# An antibody Fv against an XRE family regulator

An arginine projected from one helix of the target site, a charged landmark on a surface that also held loops and a hydrophobic patch. The target was an XRE family transcriptional regulator from Hyphomicrobiales, possibly a single domain of it.

Target sequence: MITAPQLRAARALLGIDQRRLAELSGLSVPTIQRMEASESIIRGNVDSLMKLIGALDLAGVELIAEGASSQTGGRGVRLKADFDPAKVLGGVDADAKIPVRSVA

Starting Fv: VH: QVQLVQSGAEVKKPGASVKVSCKASGYTSTGAGTHWVRQAPGQGLEWMGYIFLDDGETSYHQNFKDRVTMTRDTSISTAYMELSRLRSDDTAVYYCAREDLDLGPEGLIGIWGQGTTVTVSS VL: DIVMSQSPSSLSASVGDRVTITCKSSQSLYFEPYDLNYFAWYQQKPGKSPKLLIYWADRLHSGVPDRFSGSGSGTDFTLTISSLQPEDFATYYCQQFFSGHTFGQGTKLEIK

Predicted complex (target, then binder):
């Protein structure tokens, strides 16, 4: 399974924006945007997910499953198991675009 | 809880067009697709296509691609399906249905409207 | 399109019976990267819209009685009602959503 943070990290490793990823995968920009806006596991039909997985693989990105070791050993990053970054980062706004609801 | 309420029954002549509305109330998800499925009298379910309400992107089944247009108005949480050049075999109940993103990856239809009967007769 | 073939087309059974409905797809609905079968079962009573019963082949939807169960993987799927009740009179549809969306032709369940 692929998460939205993993996909954003893959783009960062490649140094590309969503438009360029759409071009590489043959997906629409709205499709990439919906995938990256997913709360956790990226959402998409099978055809779209296969195109994305294929494009990342062809571009040299290894997606690492939770608990798995890297098979190829390239330089990368992963979140530590059992760690909640929100406790250090002070909340949701590091990557979130959700408006703060006013209390009336 | 999302509820889908569709516009009322329509009677049309061959060659006309029909536009069915589907208004969502309650929680609105940005990633959920709205699907259209029809059912001719005594027949099974036939998928026609979908639209994403957030950006208006559509996908149509090949059988309807040249006659169907799906649109939306996000200000009133409403999706529309318009079928043109109607034939008598387009007589059916037309359902809107919404993906339920709590059930997993996209494509899972969890919520159905009540249906709109469209009758095409000369 | 992926073709979905249901069997039987119609079925009569008594209250308390175990009922089995099968559905076969023209190609595998299993998506290995997610370990999921892109398959669902729906119930439709006369004059009503369809209701989701089972998703991902074997997951029971909220509010569906536990006498309903789904099984199968790949191309062969089964809906089972362990002890038929009078309210289970309906037409049952299988659906694939692996590539596009296709429904089976339906199985009409009549209670004797």
């Amino acid at each position: 399974m692929i998460t939205a943070p993993q996909l954003r990290a893959a783009r960062a490793l490649l140094g590309i924006d969503q438009r360029r990823l759409a071009e590489l995968s043959g997906l629409s920009v709205p499709t990439i945007q919906r995938m990256e806006a997913s709360e956790s596991i990226i959402r998409g039909n099978v055809d779209s997910l296969m195109k994305l997985i294929g494009a990342l693989d062809l571009a040299g990105v290894e997606l690492i499953a939770e608990g798995a070791s890297s098979q190829t050993g390239g330089r990368g990053v992963r979140l530590k198991a059992d760690f909640d970054p929100a406790k250090v980062l002070g909340g949701v706004d590091a990557d979130a675009k959700i408006p703060v609801r006013s209390v009336a | 809880q999302v509820q889908l309420v569709q516009s009322g029954a329509e009677v049309k002549k061959p060659g006309a067009s029909v536009k069915v509305s589907c208004k969502a109330s309650g929680y609105t998800s940005t990633g959920a697709g709205t699907h259209w499925v029809r059912q001719a009298p005594g027949q099974g379910l036939e998928w026609m296509g979908y639209i994403f309400l957030d950006d208006g992107e559509t996908s149509y089944h090949q059988n309807f691609k040249d006659r169907v247009t799906m649109t939306r108005d996000t200000s009133i949480s409403t999706a529309y399906m318009e079928l043109s050049r109607l034939r008598s075999d387009d007589t059916a109940v037309y359902y809107c249905a919404r993906e339920d993103l709590d059930l997993g990856p996209e494509g899972l239809i969890g919520i159905w409207g009540q249906g709109t009967t469209v009758t095409v007769s000369s | 399109d992926i073709v979905m073939s249901q069997s039987p087309s119609s079925l009569s059974a008594s209250v308390g019976d175990r009922v089995t409905i099968t559905c076969k797809s023209s190609q595998s609905l299993y998506f290995e990267p997610y370990d999921l079968n892109y398959f669902a079962w729906y119930q439709q009573k006369p004059g009503k819209s369809p209701k989701l019963l089972i998703y991902w082949a074997d997951r029971l939807h909220s509010g569906v009685p536990d006498r309903f169960s789904g099984s199968g993987s790949g191309t062969d799927f089964t809906l089972t009602i362990s002890s038929l009740q009078p309210e289970d009179f309906a037409t049952y549809y299988c659906q694939q959503f692996f590539s596009g969306h296709t429904f089976g032709q339906g199985t009409k369940l009549e209670i004797k």

Every statement about binding came from a prediction, as did every structure, and nothing was measured. Binder residues carry H: or L: for the heavy or light chain, and target residues have no prefix. Numbering is sequential along each chain.

At the start, CDR-H2 surrounded that arginine, Arg34, while CDR-H3 lay against Arg43 and Gly44. The light chain covered the patch formed by Val46, Leu49, Met50 and Ile53.

## 1. H:T34S

H:Thr34 in CDR-H1, which had no stable contact with the target, became serine. Predicted binding stayed about the same, and the starting design remained the baseline. Serine made no contact either, so the lost methyl group appeared dispensable.

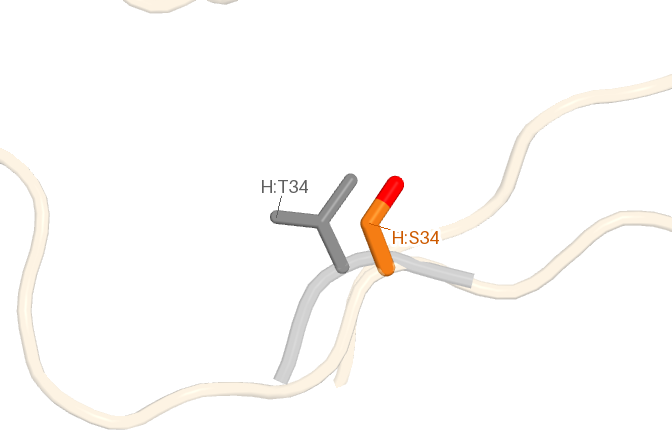
H:T34S is shown with the old side chain gray and the new one orange; target residues, blue in close-ups, were too distant to draw. Each close-up shows one of several predicted models, with close polar atoms joined by dashes; only those that persist from model to model count as bonds in the text.

## 2. H:L101R

Arginine replaced H:Leu101, a CDR-H3 residue resting against Arg43. The modelled interaction was essentially unchanged, and leucine stayed. The new side chain still lay against Arg43, and that packing may have offset the repulsion between like charges.

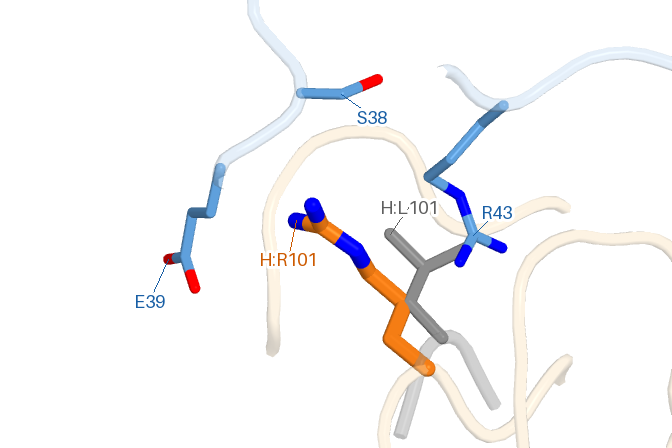
H:L101R is shown with target Ser38, Glu39 and Arg43.

## 3. H:Y50F

This change removed the hydroxyl from H:Tyr50 in CDR-H2, which only grazed Asn45. It made little difference to predicted binding and was not kept. Phenylalanine had no lasting target contact, suggesting that the brush with Asn45 contributed little.

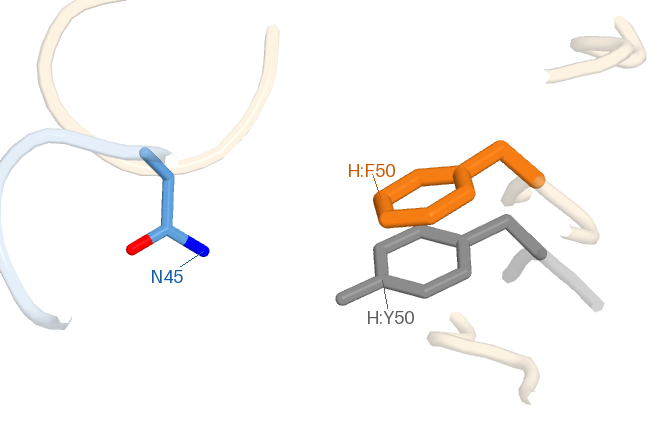
H:Y50F is shown beside target Asn45.

## 4. L:Y34L

L:Tyr34 in CDR-L1 lay against Met1, Ile41 and Leu49 and hydrogen-bonded to the Ile42 backbone. With leucine in its place, predicted binding was stronger, and this variant became the baseline.

Leucine nestled among Ile2, Ile42 and Leu49. Nearby, L:Leu36 reached Ile41, and the backbone hydrogen bond of L:Pro33 moved from Met1 to Ile2. H:Asp54 gained a salt bridge to Arg34, while H:Glu57 lost its hydrogen bonds to Ser28 and Thr31. A smaller aliphatic side chain probably fitted this hydrophobic corner better than a phenol ring.

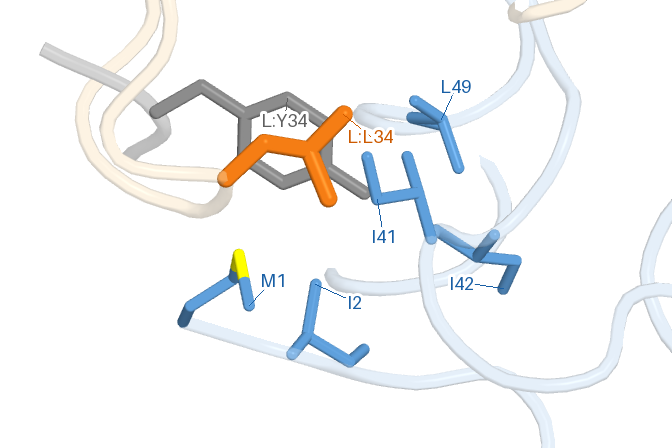
L:Y34L is shown among target Met1, Ile2, Ile41, Ile42 and Leu49.

## 5. H:L101F and L:F31L

H:Leu101, against Arg43, became phenylalanine, while L:Phe31, spanning Val46, Leu49 and Met50 from CDR-L1, became leucine. The modelled interaction got weaker, and both changes were dropped. H:Phe101 touched Ala37 and Arg43, but L:Leu31 reached only Val46. Reduced coverage of the hydrophobic patch was a plausible cause, although neither change was tested alone.

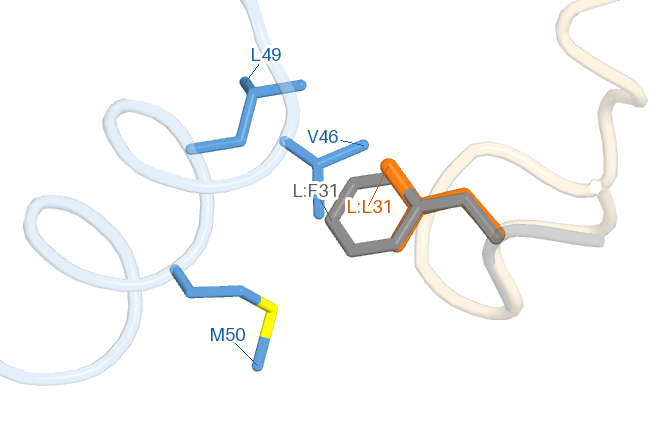
L:F31L is shown with target Val46, Leu49 and Met50.

## 6. H:D55E and L:F98L

Glutamate replaced H:Asp55, which touched Pro30 from CDR-H2, and leucine replaced L:Phe98, which touched Val46 from CDR-L3. By the model, this variant was far less likely to bind, so the baseline held. It could not be placed reliably on the target, leaving no contacts to explain the loss or separate the changes.

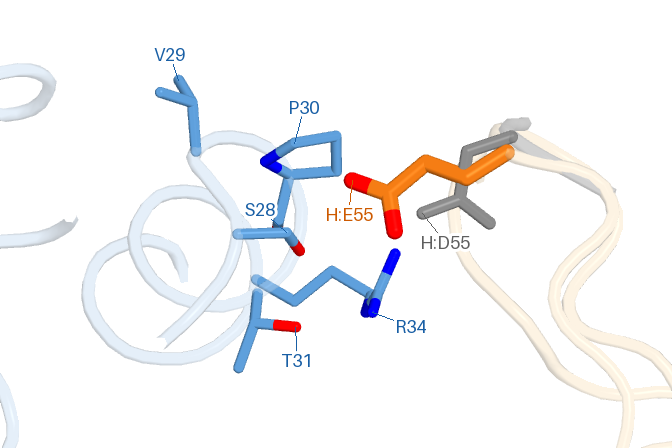
H:D55E is overlaid on the earlier design's pose, with target Ser28, Val29, Pro30, Thr31 and Arg34.

## 7. H:G31N and H:F52Y

H:Gly31 in CDR-H1, which made a backbone hydrogen bond to Arg43, became asparagine, and H:Phe52, lying against Arg34, became tyrosine. Predicted binding held level, and neither was adopted. Both new side chains touched Arg34. Tyrosine presumably preserved the aromatic face that suits an arginine.

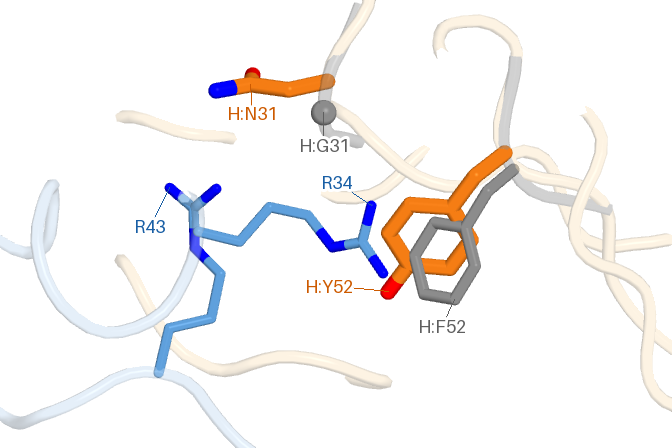
H:G31N and H:F52Y are shown with target Arg34 and Arg43.

## 8. L:Y38I

L:Tyr38 in CDR-L1 leaned on Val46 and hydrogen-bonded to the Gly44 backbone. Changing it to isoleucine was predicted to diminish binding, so tyrosine stayed. The variant's position on the target was uncertain. Isoleucine lacks both the reach and the hydroxyl of tyrosine, and either might have mattered.

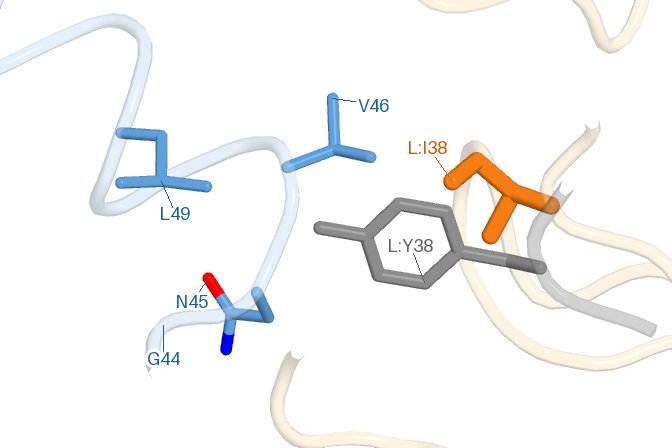
L:Y38I is shown with target Gly44, Asn45, Val46 and Leu49.

## 9. H:D55L

H:Asp55, against Pro30, became leucine. Predicted binding was weaker, and the change was discarded. Leucine still touched Pro30, but Arg34 lost its salt bridge with H:Asp54 and formed one with H:Glu106. Removing a negative charge may have unsettled the acidic loop around the arginine.

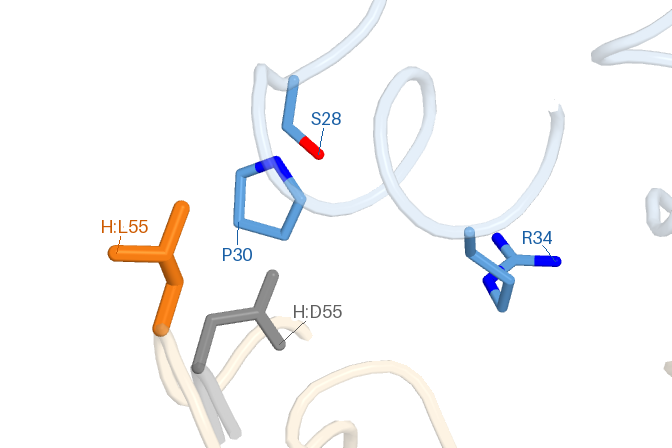
H:D55L is shown with target Ser28, Pro30 and Arg34.

## 10. H:T34S and L:L34M

H:Thr34, still without a stable target contact, became serine, while L:Leu34, among Ile2, Ile42 and Leu49, became methionine. The modelled interaction got much stronger, and both changes entered the baseline.

Methionine kept the same partners, and serine had none. The backbone bond of L:Pro33 returned to Met1, L:Leu36 moved from Ile41 to Met1, and L:Tyr38 lost its bond to Gly44. Because H:T34S alone had been neutral on the starting design, methionine was the likelier contributor. Its flexible chain may have fitted more snugly, though the contacts did not explain so large a gain.

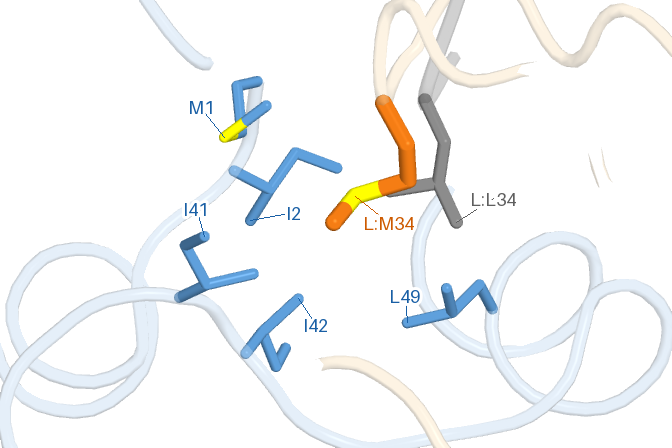
L:L34M is shown among target Met1, Ile2, Ile41, Ile42 and Leu49.

## 11. H:L101I and L:F31P

Isoleucine replaced H:Leu101 beside Arg43, and proline replaced L:Phe31 over Val46, Leu49 and Met50. The pair was expected to hurt binding severely and was set aside. No dependable arrangement of the complex emerged. Proline could have both uncovered the patch and distorted CDR-L1, but a cost from isoleucine could not be excluded.

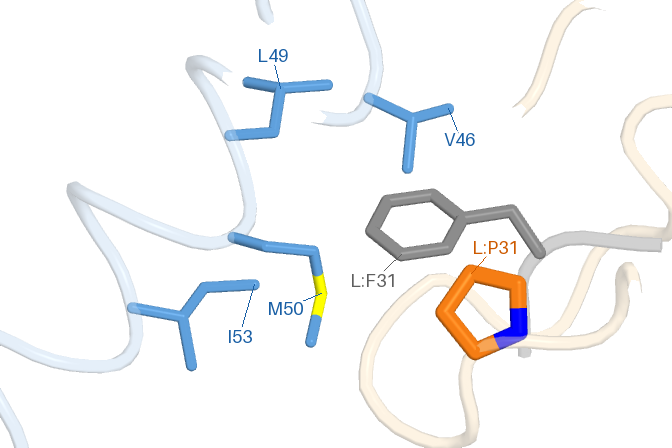
L:F31P is shown with target Val46, Leu49, Met50 and Ile53.

## 12. H:E106K

H:Glu106 in CDR-H3 formed a salt bridge with Arg34 and touched Gly44 in this baseline. Lysine made the Fv less likely to bind, by the model, and glutamate was retained. The lysine lay along Gly44 and Asn45 with its positive charge near Arg34, probably turning an attraction into a repulsion.

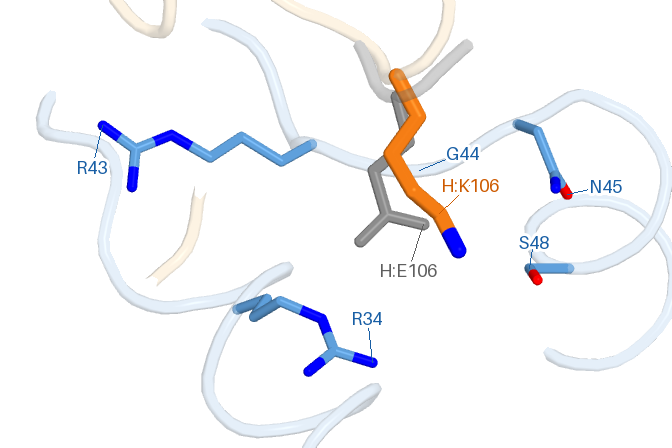
H:E106K is shown with target Arg34, Arg43, Gly44, Asn45 and Ser48.

## 13. H:F52E and L:R59I

H:Phe52, against Arg34, became glutamate, and L:Arg59 in CDR-L2, with no regular target partner, became isoleucine. Together they were predicted to diminish binding, and the baseline stood.

H:Glu52 touched Arg34 and formed a salt bridge with it, but H:Glu57 lost its own. L:Ile59 stayed out of contact. The variant seemed to give up an aromatic ring merely to exchange acidic partners, although the light-chain change might have acted indirectly.

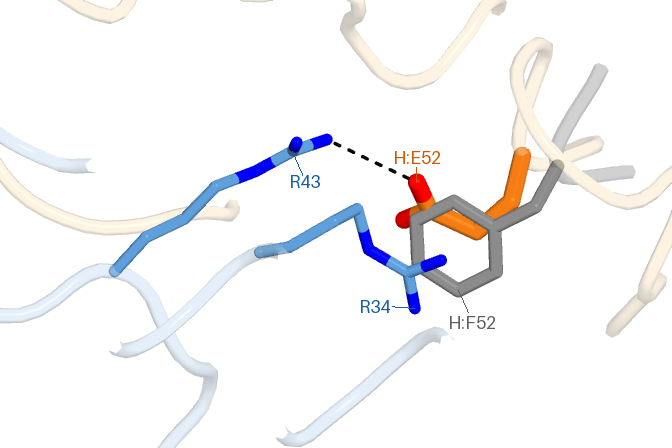
H:F52E is shown with target Arg34 and Arg43.

## 14. L:M34L and L:F98Y

L:Met34, among Ile2, Ile42 and Leu49, reverted to leucine, while L:Phe98, on Val46, became tyrosine. Predicted binding was far weaker, and neither change was kept.

Leucine touched Ile42 and Leu49 but missed Ile2, and tyrosine still met Val46. L:Pro33, L:Leu36 and L:Tyr38 resumed the contacts they had made before variant 10. That reversal fitted a preference for methionine, though a hydroxyl near the hydrophobic patch might also have been costly.

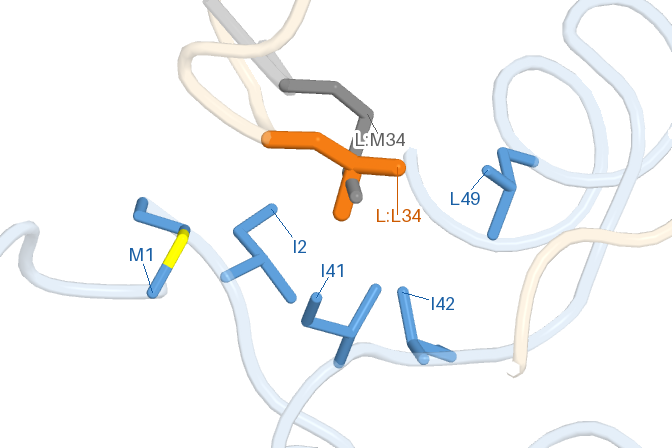
L:M34L is shown among target Met1, Ile2, Ile41, Ile42 and Leu49.

## 15. H:Y50H and H:P105S

Histidine replaced H:Tyr50, which skimmed Asn45, and serine replaced H:Pro105, which rested on Ile41 from CDR-H3. The pair was predicted to boost binding and was carried into the baseline.

The Fv shifted on the target. H:Ser105 hydrogen-bonded to the Gly44 backbone, H:His50 made no stable contact, and L:Leu36 left Met1. The new bond offered a plausible explanation, but either change could have driven the shift and the gain.

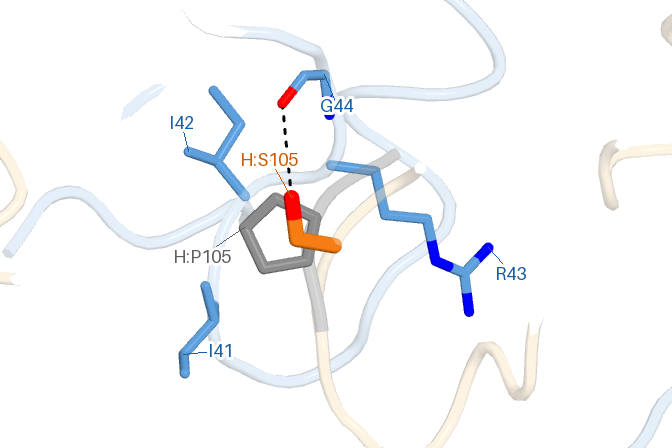
H:P105S is shown with target Ile41, Ile42, Arg43 and Gly44.

## 16. H:G107N and L:L36F

H:Gly107 in CDR-H3 became asparagine and L:Leu36 in CDR-L1 became phenylalanine; neither had a persistent target contact in the baseline. The modelled interaction remained about as strong, so they were not adopted.

Phenylalanine reached Met1 and Ile41, and asparagine brushed Asn45. H:Glu106 gained a salt bridge to Arg34 but stopped packing against Asn45, and H:Ser105 lost its bond to Gly44. Gains and losses may have cancelled.

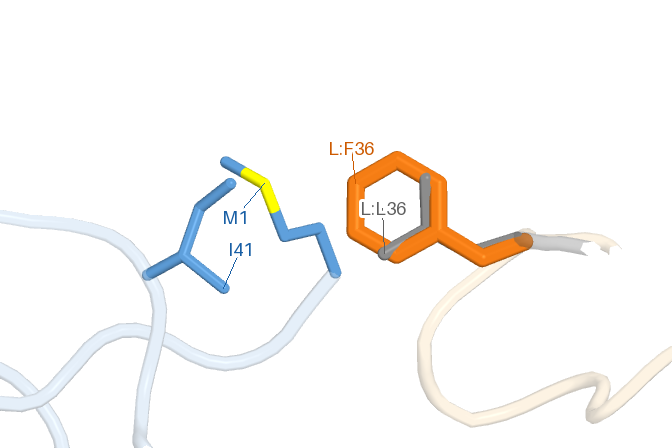
L:L36F is shown with target Met1 and Ile41.

## 17. H:S105L and H:E106Y

H:Ser105, bonded to the Gly44 backbone, became leucine. H:Glu106, which lay along Gly44 and Asn45 and hydrogen-bonded to the latter, became tyrosine. These changes were expected to hurt binding and were dropped. Leucine found no lasting partner, while tyrosine covered Arg43, Gly44 and Asn45. The added bulk apparently did not repay the lost hydrogen bonds and charge.

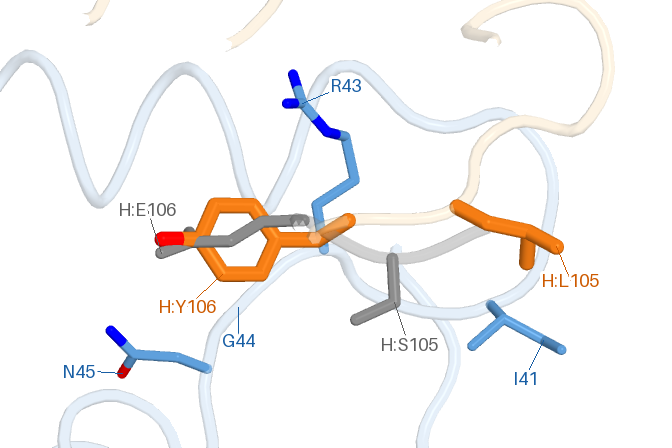
H:S105L and H:E106Y are shown with target Ile41, Arg43, Gly44 and Asn45.

## The final design and what the predictions favored

Variant 15 was the best overall, differing from the start by H:T34S, H:Y50H, H:P105S and L:Y34M. Its predicted binding was far stronger than that of the starting Fv, and its interface was modelled with confidence.

Final Fv: VH: QVQLVQSGAEVKKPGASVKVSCKASGYTSTGAGSHWVRQAPGQGLEWMGHIFLDDGETSYHQNFKDRVTMTRDTSISTAYMELSRLRSDDTAVYYCAREDLDLGSEGLIGIWGQGTTVTVSS VL: DIVMSQSPSSLSASVGDRVTITCKSSQSLYFEPMDLNYFAWYQQKPGKSPKLLIYWADRLHSGVPDRFSGSGSGTDFTLTISSLQPEDFATYYCQQFFSGHTFGQGTKLEIK

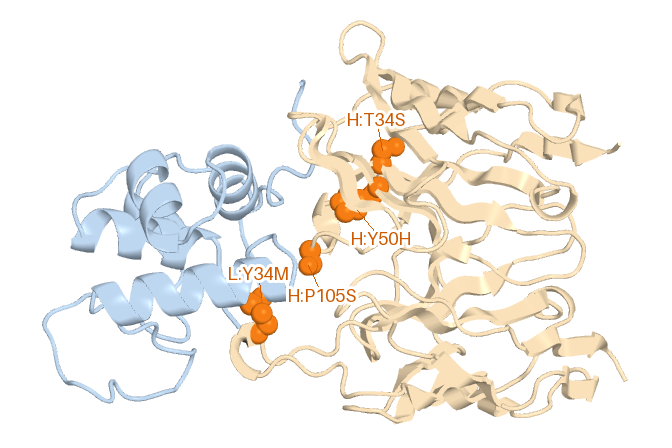
The final complex is shown with the target pale blue, the binder pale orange and the side chains that differ from the start as orange spheres.

Around Arg34, the predictions favored an aromatic ring at H:52 amid the acids H:Asp54, H:Asp55 and H:Glu57. Along Gly44 and Asn45, they favored hydrogen-bonding side chains, with H:Glu106 beside H:Ser105, whose benefit was seen only together with H:His50. H:Leu101 covered Arg43, though arginine was tolerated there.

On the hydrophobic side, they favored a flexible nonpolar residue at L:34 against Ile2, Ile42 and Leu49, where leucine outdid tyrosine and methionine appeared better still. L:Pro33 held the target's N-terminal backbone, and the rings of L:Phe31, L:Tyr38 and L:Phe98 surrounded Val46.

By the model, the changes to avoid were a positive charge near Arg34, a nonpolar residue at H:55, and bulky replacements for the polar pair in CDR-H3. Every variant that altered a ring around Val46 also had weaker predicted binding, although only L:Tyr38 was changed on its own.